Mutating a Minibinder Against ApaG

The target was the protein ApaG from Pseudomonadota: MSDVTENLKFEIEVDCKYLDHQSKPDSEQYVFAYTINIINRSEVSAQLLRRHWIITDANGDEQEVKGDGVIGEQPHIEPGESYQYTSGAILKTPLGTMQGSYQMKDANGEEFDAPIPLFSLTKPGVLN

The starting minibinder, and first parent, was: LLVEFYALRGRIVATLYQGRDVLHIERVPPEEFRRRARRFLREAVGMTPAEARERADLLVNFARELDRMN

The predicted pose of the binder on its target:
């Protein structure tokens, strides 16, 4: 049975951490590490081709990011397998958001998007 | 200034954004990244040479930390 991925078959989990020791608030440098876990719950393998991010800071400034792969790789993710990586972002504000998608290609040659749910980049205590 | 960062096996992959100005770094050693980042910070962001040097050093340290996390 061929499994057509409608984004519900790929789960994207995000964990974001503020790196206090790497940040310099007095210089408007707020450093975040985010770990993405990409889970293939379909029955068909797929390759991650590209990433597309929209990153927004607390001033409302948006930046679009497009590029091949993640961390310099275009992994193939087999059914039931997951792929995890950690990357970083530096904002000029202590609060911001990221959202986007991965462009994927399944073993049948069909391209599809795996959406990344919106998540916050937040220095502890900023939303008080 | 917005930065997307990762490091792998002592090489840095990064993109630095300032408005419409973009610097894309593809798998370069830390010293080359430092030099190119300093230039971008001076020219696109408008930092003084001292500010650009300090910020580039911090970016290299951050890349090394990310390398340890992967």
């Amino acid at each position: 049975m061929s499994d057509v991925t409608e984004n519900l078959k790929f789960e994207i989990e995000v964990d974001c951490k503020y790196l206090d020791h790497q940040s310099k608030p007095d210089s408007e440098q707020y450093v975040f590490a985010y770990t993405i876990n990409i889970i293939n719950r379909s029955e068909v393998s797929a390759q991650l081709l590209r990433r597309h991010w929209i990153i927004t800071d607390a001033n409302g400034d948006e930046q679009e990011v497009k590029g091949d792969g993640v961390i310099g790789e275009q992994p193939h993710i087999e059914p039931g397998e997951s792929y995890q990586y950690t990357s970083g972002a530096i904002l000029k504000t202590p609060l911001g958001t990221m959202q986007g998608s991965y462009q994927m290609k399944d073993a049948n040659g069909e391209e599809f998007d795996a959406p990344i749910p919106l998540f916050s980049l937040t220095k502890p205590g900023v939303l008080n | 200034l917005l930065v997307e960062f990762y490091a792998l096996r002592g090489r840095i992959v990064a993109t630095l954004y300032q408005g419409r100005d973009v610097l894309h770094i593809e798998r370069v050693p830390p010293e080359e990244f430092r030099r190119r980042a300093r230039r971008f910070l001076r020219e696109a962001v408008g930092m003084t040479p001292a500010e650009a040097r300090e910020r580039a050093d911090l970016l290299v340290n951050f890349a090394r930390e990310l390398d340890r996390m992967n």

Nothing was measured in the laboratory; all structures and effects on binding were computed predictions.

The first design changed phenylalanine 5 to arginine, and was predicted to bind about as tightly as the parent. In the binder's first strand, Phe5 had used its backbone to hydrogen-bond with target Ser87 and Gly88. Arg5 instead lay against target Trp53 and the like-charged Arg51, and binder Val3 lost its backbone bond to target Ile90. The contacts did not explain why this was tolerated. Phe5 was kept.

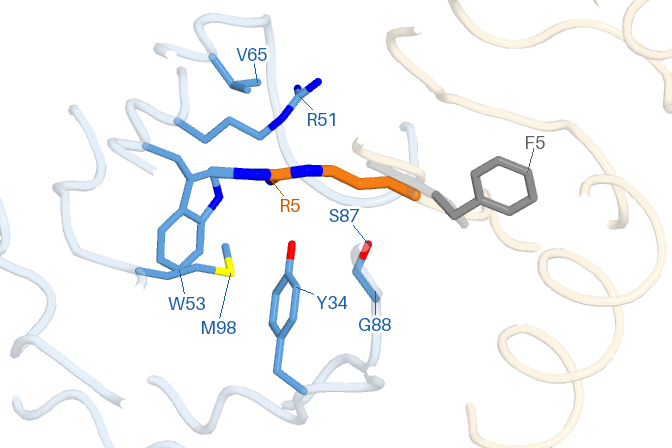
Phenylalanine 5 (gray) to arginine (orange), with target residues in blue, including Arg51 and Trp53. Each close-up shows one of several predicted models, with close polar atoms joined by dashes; the text counts only contacts that most of the models share.

Mutating leucine 1 to phenylalanine left the modelled binder sticking much as before. Both residues only grazed target Ile90, so the ring probably had little surface to bury. The parent was retained.

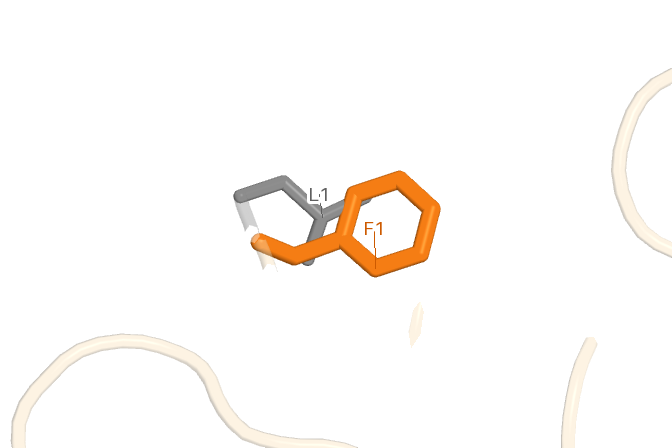
Leucine 1 to phenylalanine, with no target residue near enough to draw.

The computed verdict on glutamate 4 to glutamine was essentially unchanged binding. This first-strand position traded a salt bridge with target Arg51 for hydrogen bonds to Arg51 and Tyr34, suggesting that a neutral polar partner could serve the arginine too. Glu4 stayed.

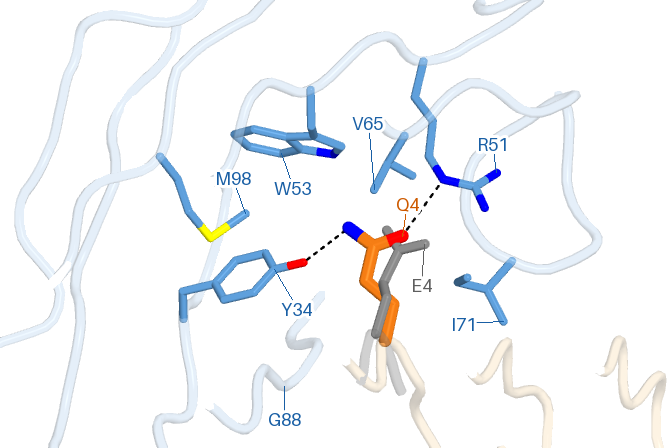
Glutamate 4 to glutamine, near target Tyr34 and Arg51.

The variant combining glutamate 4 to aspartate with asparagine 70 to leucine was predicted to be a weaker binder than the parent. It could not be placed reliably on the target, leaving the cause uncertain. Aspartate may have been too short for target Arg51, or the terminal leucine may have sacrificed the hydrogen bond to the backbone of target Thr86. Neither was kept.

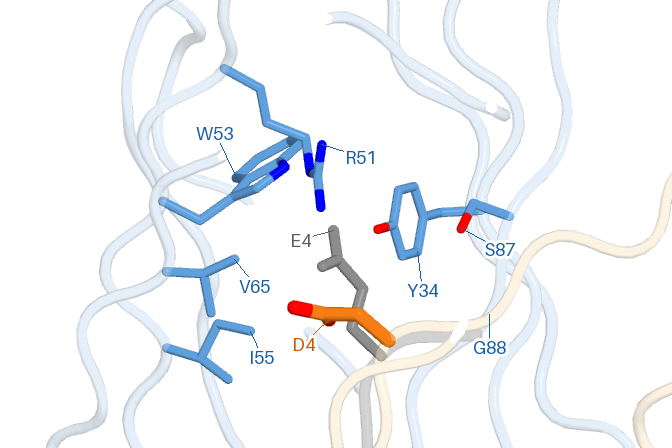
Glutamate 4 to aspartate, superimposed on the parent's pose, near target Arg51 and Trp53.

Two changes came next, leucine 2 to isoleucine and arginine 55 to serine, with no appreciable change in expected binding. Ile2 kept the first strand's contacts with target Ile55 and Gln63 and added Leu91. In the second helix, Ser55 still hydrogen-bonded to target Gln29 but lost the packing against it and the bond to target Ser27. Gains and losses may have cancelled, and the parent stood.

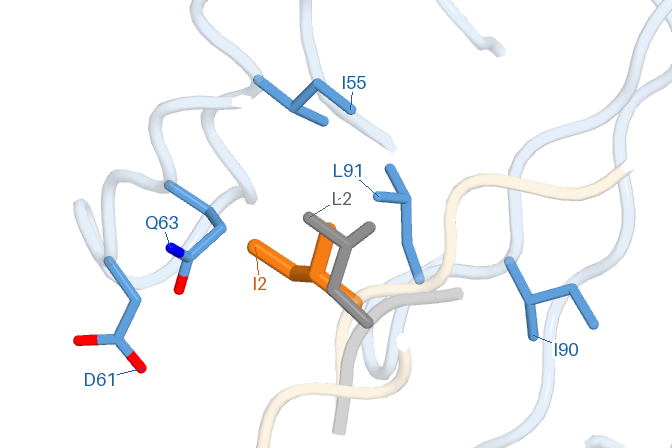
Leucine 2 to isoleucine, near target Ile55, Gln63 and Leu91.

When tyrosine 6 to alanine was evaluated, the design was predicted to bind far more tightly than the parent. Tyr6, in the first strand, had rested on target Ile71 and Ser87. Ala6 kept only Ile71, but its neighbors gained: binder Leu2 reached target Leu91, Glu4 reached target Val65, and Leu8 reached target Ile71. The bulky ring had probably propped the strand away from the surface, whereas a methyl group let it settle. This design became the parent.

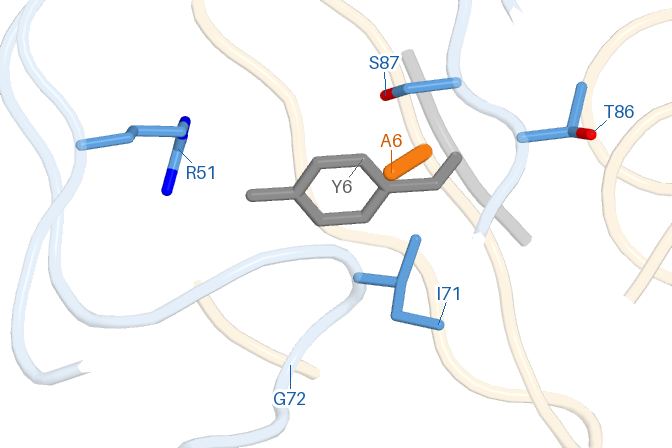
Tyrosine 6 to alanine, near target Ile71 and Ser87.

Together, leucine 1 to methionine and glutamate 4 to tyrosine left the predicted grip about the same. Met1 remained peripheral. Tyr4 lay against target Arg51 and Val65 and hydrogen-bonded to the arginine, plausibly compensating for the lost salt bridge. Neither mutation was carried forward.

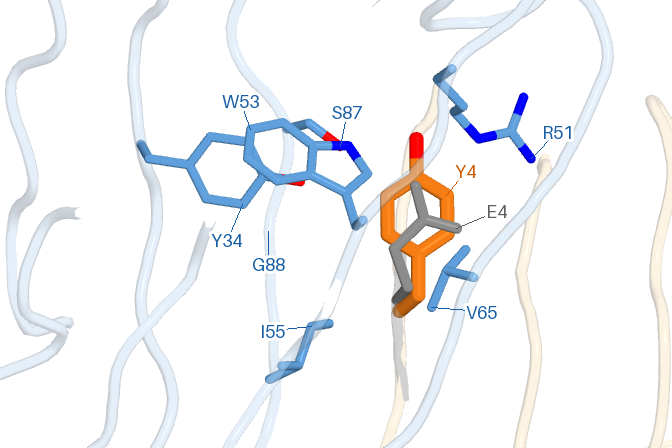
Glutamate 4 to tyrosine, near target Arg51 and Val65.

For valine 3 to tyrosine with leucine 66 to serine, the computed verdict was greatly reduced binding. Tyr3 still touched target Ile90 but lost the backbone hydrogen bond to it. In the second helix, the small, polar Ser66 gave up leucine's packing against target Ser87 and Gly88. The three strand contacts that had arrived with Ala6 also vanished. Either mutation could have unseated the binder, and both were dropped.

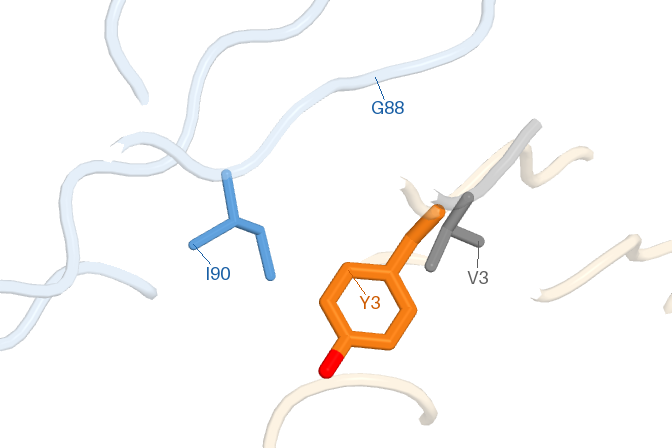
Valine 3 to tyrosine, with the parent superimposed on the new pose, near target Gly88 and Ile90.

The design carrying leucine 2 to glutamine and tyrosine 17 to histidine differed little from the parent in predicted binding. Gln2 met the same target residues as leucine, suggesting that the site did not demand a pure hydrocarbon. In the second strand, His17 exchanged contact with target Val65 for a hydrogen bond to the backbone of target Glu64, while binder Thr15 took over at Val65. The parent remained.

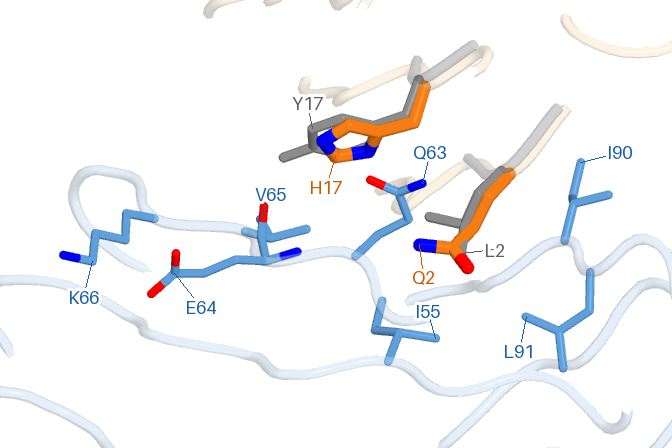
Leucine 2 to glutamine and tyrosine 17 to histidine, near target Ile55, Gln63 and Glu64.

Phenylalanine 5 to aspartate was paired with phenylalanine 62 to tyrosine, and the modelled outcome was a steep decline. Asp5 gained a salt bridge with target Arg51. Tyr62, in the second helix, retained contact with target Leu19, Val31, Gly88 and Ile90 and added hydrogen bonds to the target backbone, although binder Leu8 lost target Ile71. Stripping water from the new polar groups may have cost more than their bonds repaid, but the two effects could not be separated. The pair was discarded.

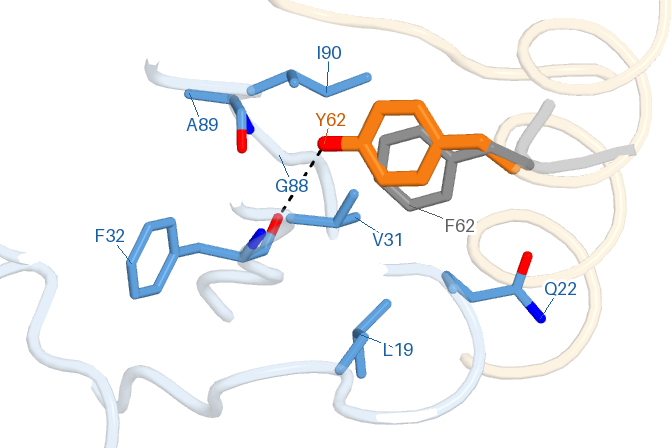
Phenylalanine 62 to tyrosine, among target Leu19, Val31, Phe32 and Ile90.

Leucine 2 to tyrosine and alanine 6 to lysine were evaluated together, giving a much looser predicted binder. Tyr2 reached target Tyr34, Val65 and Ala89, and Lys6 still touched target Ile71. However, binder Val3 lost its backbone bond, and Glu4 and Leu8 lost their packing against target Val65 and Ile71. Extra bulk at either position may have displaced the strand. The parent was kept.

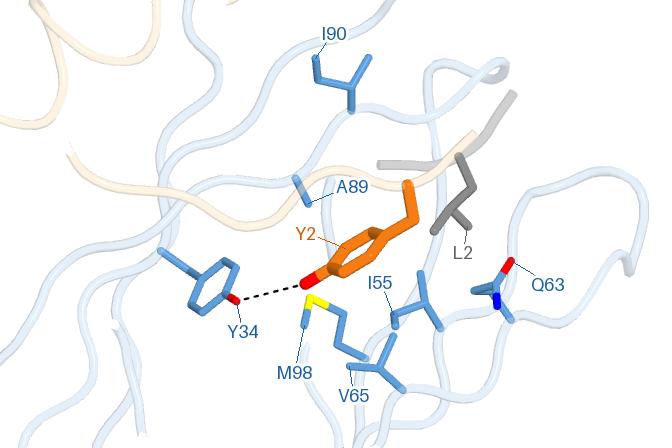
Leucine 2 to tyrosine, near target Tyr34, Val65 and Ala89.

Tyrosine 17 to isoleucine with leucine 58 to aspartate made the modelled binder stick more tightly. Ile17 kept contact with target Gln63 and left target Val65 to binder Thr15. In the second helix, Leu58 had merely leaned against target Lys24, whereas Asp58 formed a salt bridge with it, as did binder Glu54. Matching the lysine's charge plausibly helped, though this design alone could not divide the credit. Both mutations entered the new parent.

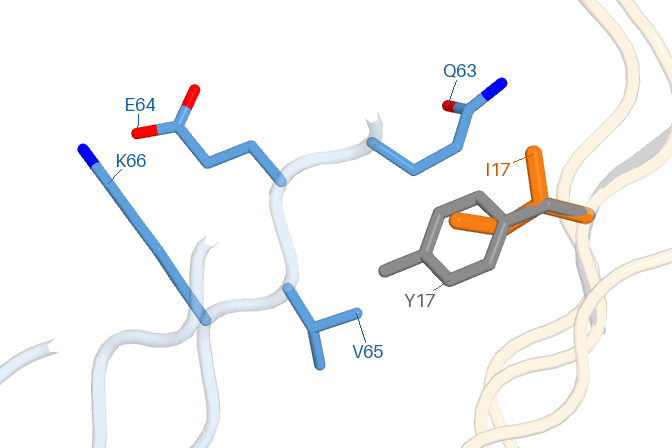
Tyrosine 17 to isoleucine, near target Gln63 and Val65.

The verdict on phenylalanine 62 to tryptophan with leucine 66 to tyrosine was sharply reduced predicted binding. Trp62 left target Leu19 and Gly88 for the polar Gln22 and Gln29, while Tyr66 extended to target Leu19 and Ala33. Two enlarged side chains a helical turn apart may have competed for the same patch. Neither was adopted.

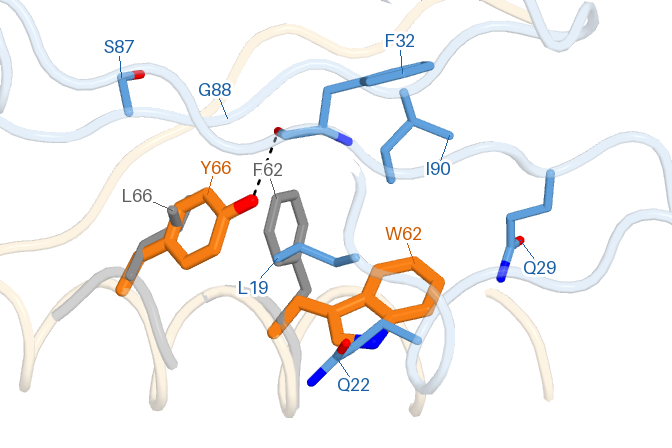
Phenylalanine 62 to tryptophan and leucine 66 to tyrosine, near target Leu19, Gln22 and Gly88.

The variant with leucine 8 to lysine and glycine 19 to threonine roughly equalled the parent in computed binding. Lys8 preserved the packing against target Ile71 and Glu73 and added a salt bridge to the latter, perhaps worth little in competition with water. Position 19, in a loop, still only brushed target Gln63. The parent stood.

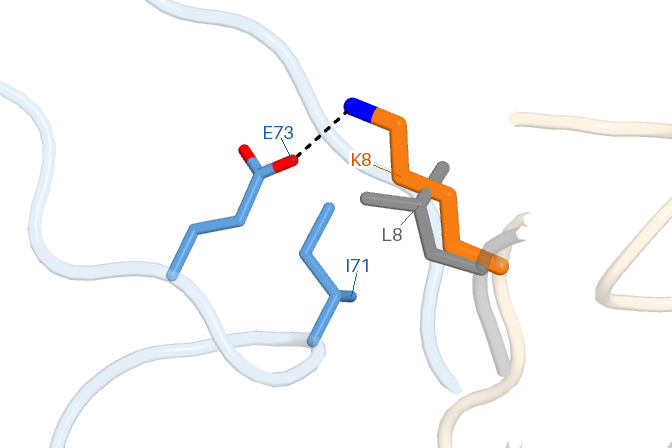
Leucine 8 to lysine, near target Ile71 and Glu73.

A single change followed, aspartate 58 to tyrosine, and expected binding declined. The ring contacted target Gln22 and Gln29 and hydrogen-bonded to the Gln22 backbone, but gave up the salt bridge to target Lys24. This supported the value of a negative charge here, and Asp58 stayed.

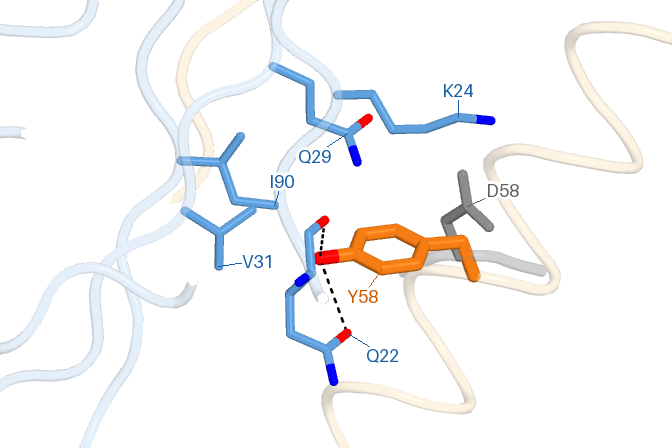
Aspartate 58 to tyrosine, near target Gln22, Lys24 and Gln29.

Valine 3 to leucine was evaluated with arginine 9 to phenylalanine, and the result was predicted to bind more loosely. Leu3 kept both the backbone bond and the packing with target Ile90. Phe9, in a loop, could not reproduce arginine's salt bridge to target Glu73. That loss was the more visible explanation, although leucine also favors strands less than valine does. Both mutations were set aside.

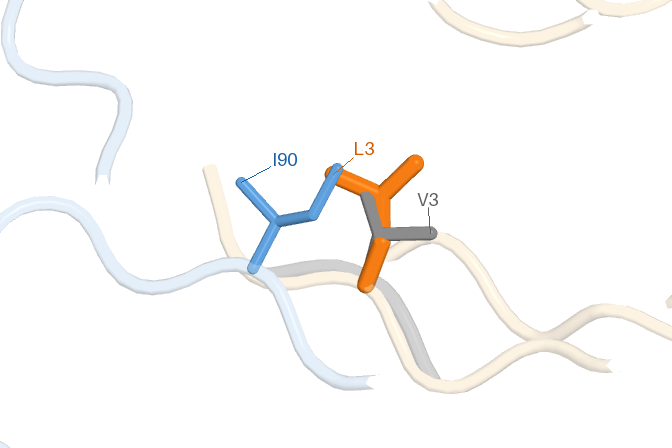
Valine 3 to leucine, beside target Ile90.

Shortening glutamate 54 to aspartate left the modelled binder holding on much as before. The helical position lost its salt bridge to target Lys24 and found no lasting substitute, suggesting that this bridge was dispensable with Asp58 present. Glu54 was retained.

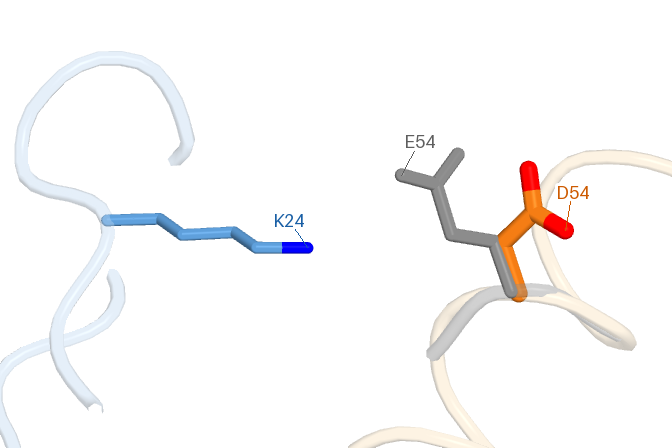
Glutamate 54 to aspartate, near target Lys24.

For glutamate 4 to histidine, the computed verdict was reduced binding. His4 hydrogen-bonded to target Tyr34 and touched Ile55 and Val65, but no longer engaged Arg51 or Trp53. The tolerated glutamine and tyrosine had both bonded to Arg51, so losing that partner was the likely cause. Glu4 stayed.

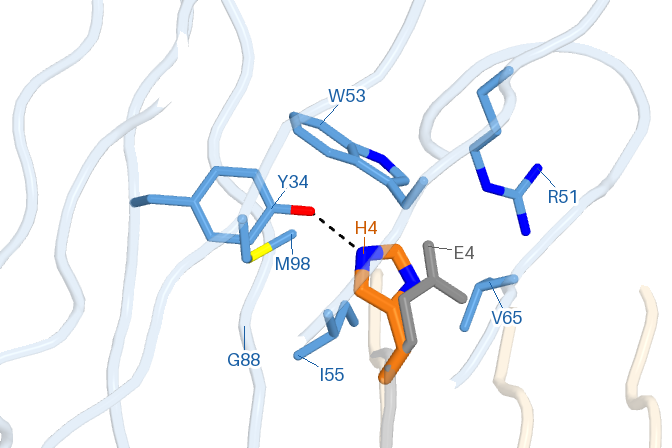
Glutamate 4 to histidine, near target Tyr34, Arg51 and Val65.

The phenylalanine 5 to asparagine variant was predicted to be a stronger binder than the parent. Asn5 made the same backbone hydrogen bonds to target Ser87 and Gly88, so the contacts did not account for the gain. The mutation was kept.

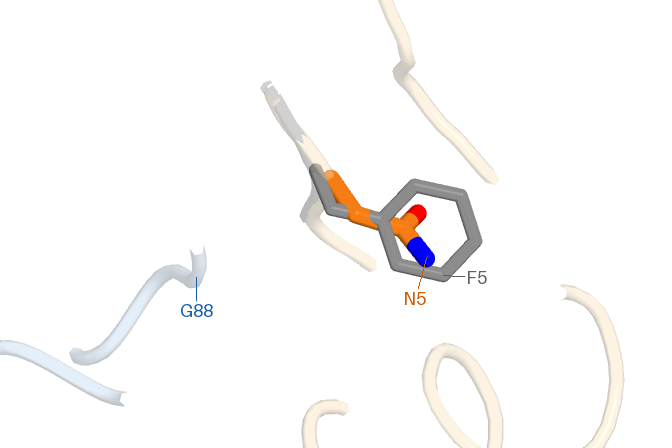
Phenylalanine 5 to asparagine, beside target Gly88.

The best design overall thus carried Asn5, Ala6, Ile17 and Asp58, and was predicted to bind far better than the start, with a confidently modelled interface. Its sequence was: LLVENAALRGRIVATLIQGRDVLHIERVPPEEFRRRARRFLREAVGMTPAEARERADDLVNFARELDRMN

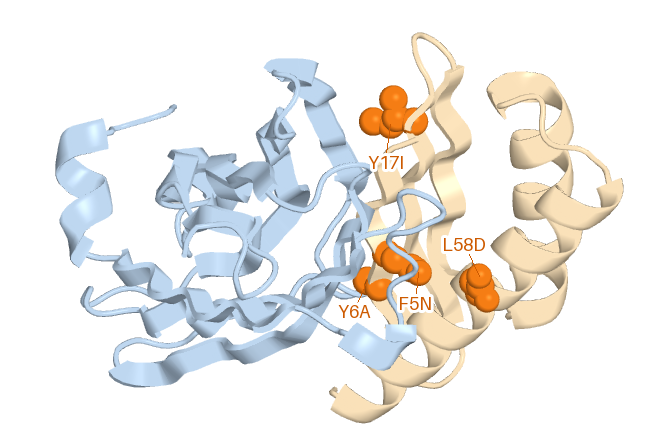
The final complex, with ApaG pale blue, the binder pale orange and the side chains that differ from the start as orange spheres.

The predictions favored a first strand lying close to ApaG, with backbone hydrogen bonds from binder positions 3 and 5 to target Ile90 and Gly88. Along it, they preferred a small alanine at 6, asparagine at 5, and a residue at 4 able to bond with target Arg51. Complementary charge was favored at binder Asp58, facing target Lys24, and probably at Arg9, facing target Glu73. Positions 1, 2, 8, 17 and 54 allowed some variation.

In the second helix, the best designs kept hydrophobic Phe62 and Leu66 against the target surface around Leu19, Val31, Gly88 and Ile90. Larger or more polar residues there, and added bulk at binder positions 2 and 3, appeared best avoided, although that evidence came only from paired mutations. Extra hydrogen bonds and salt bridges did not by themselves ensure tighter predicted binding.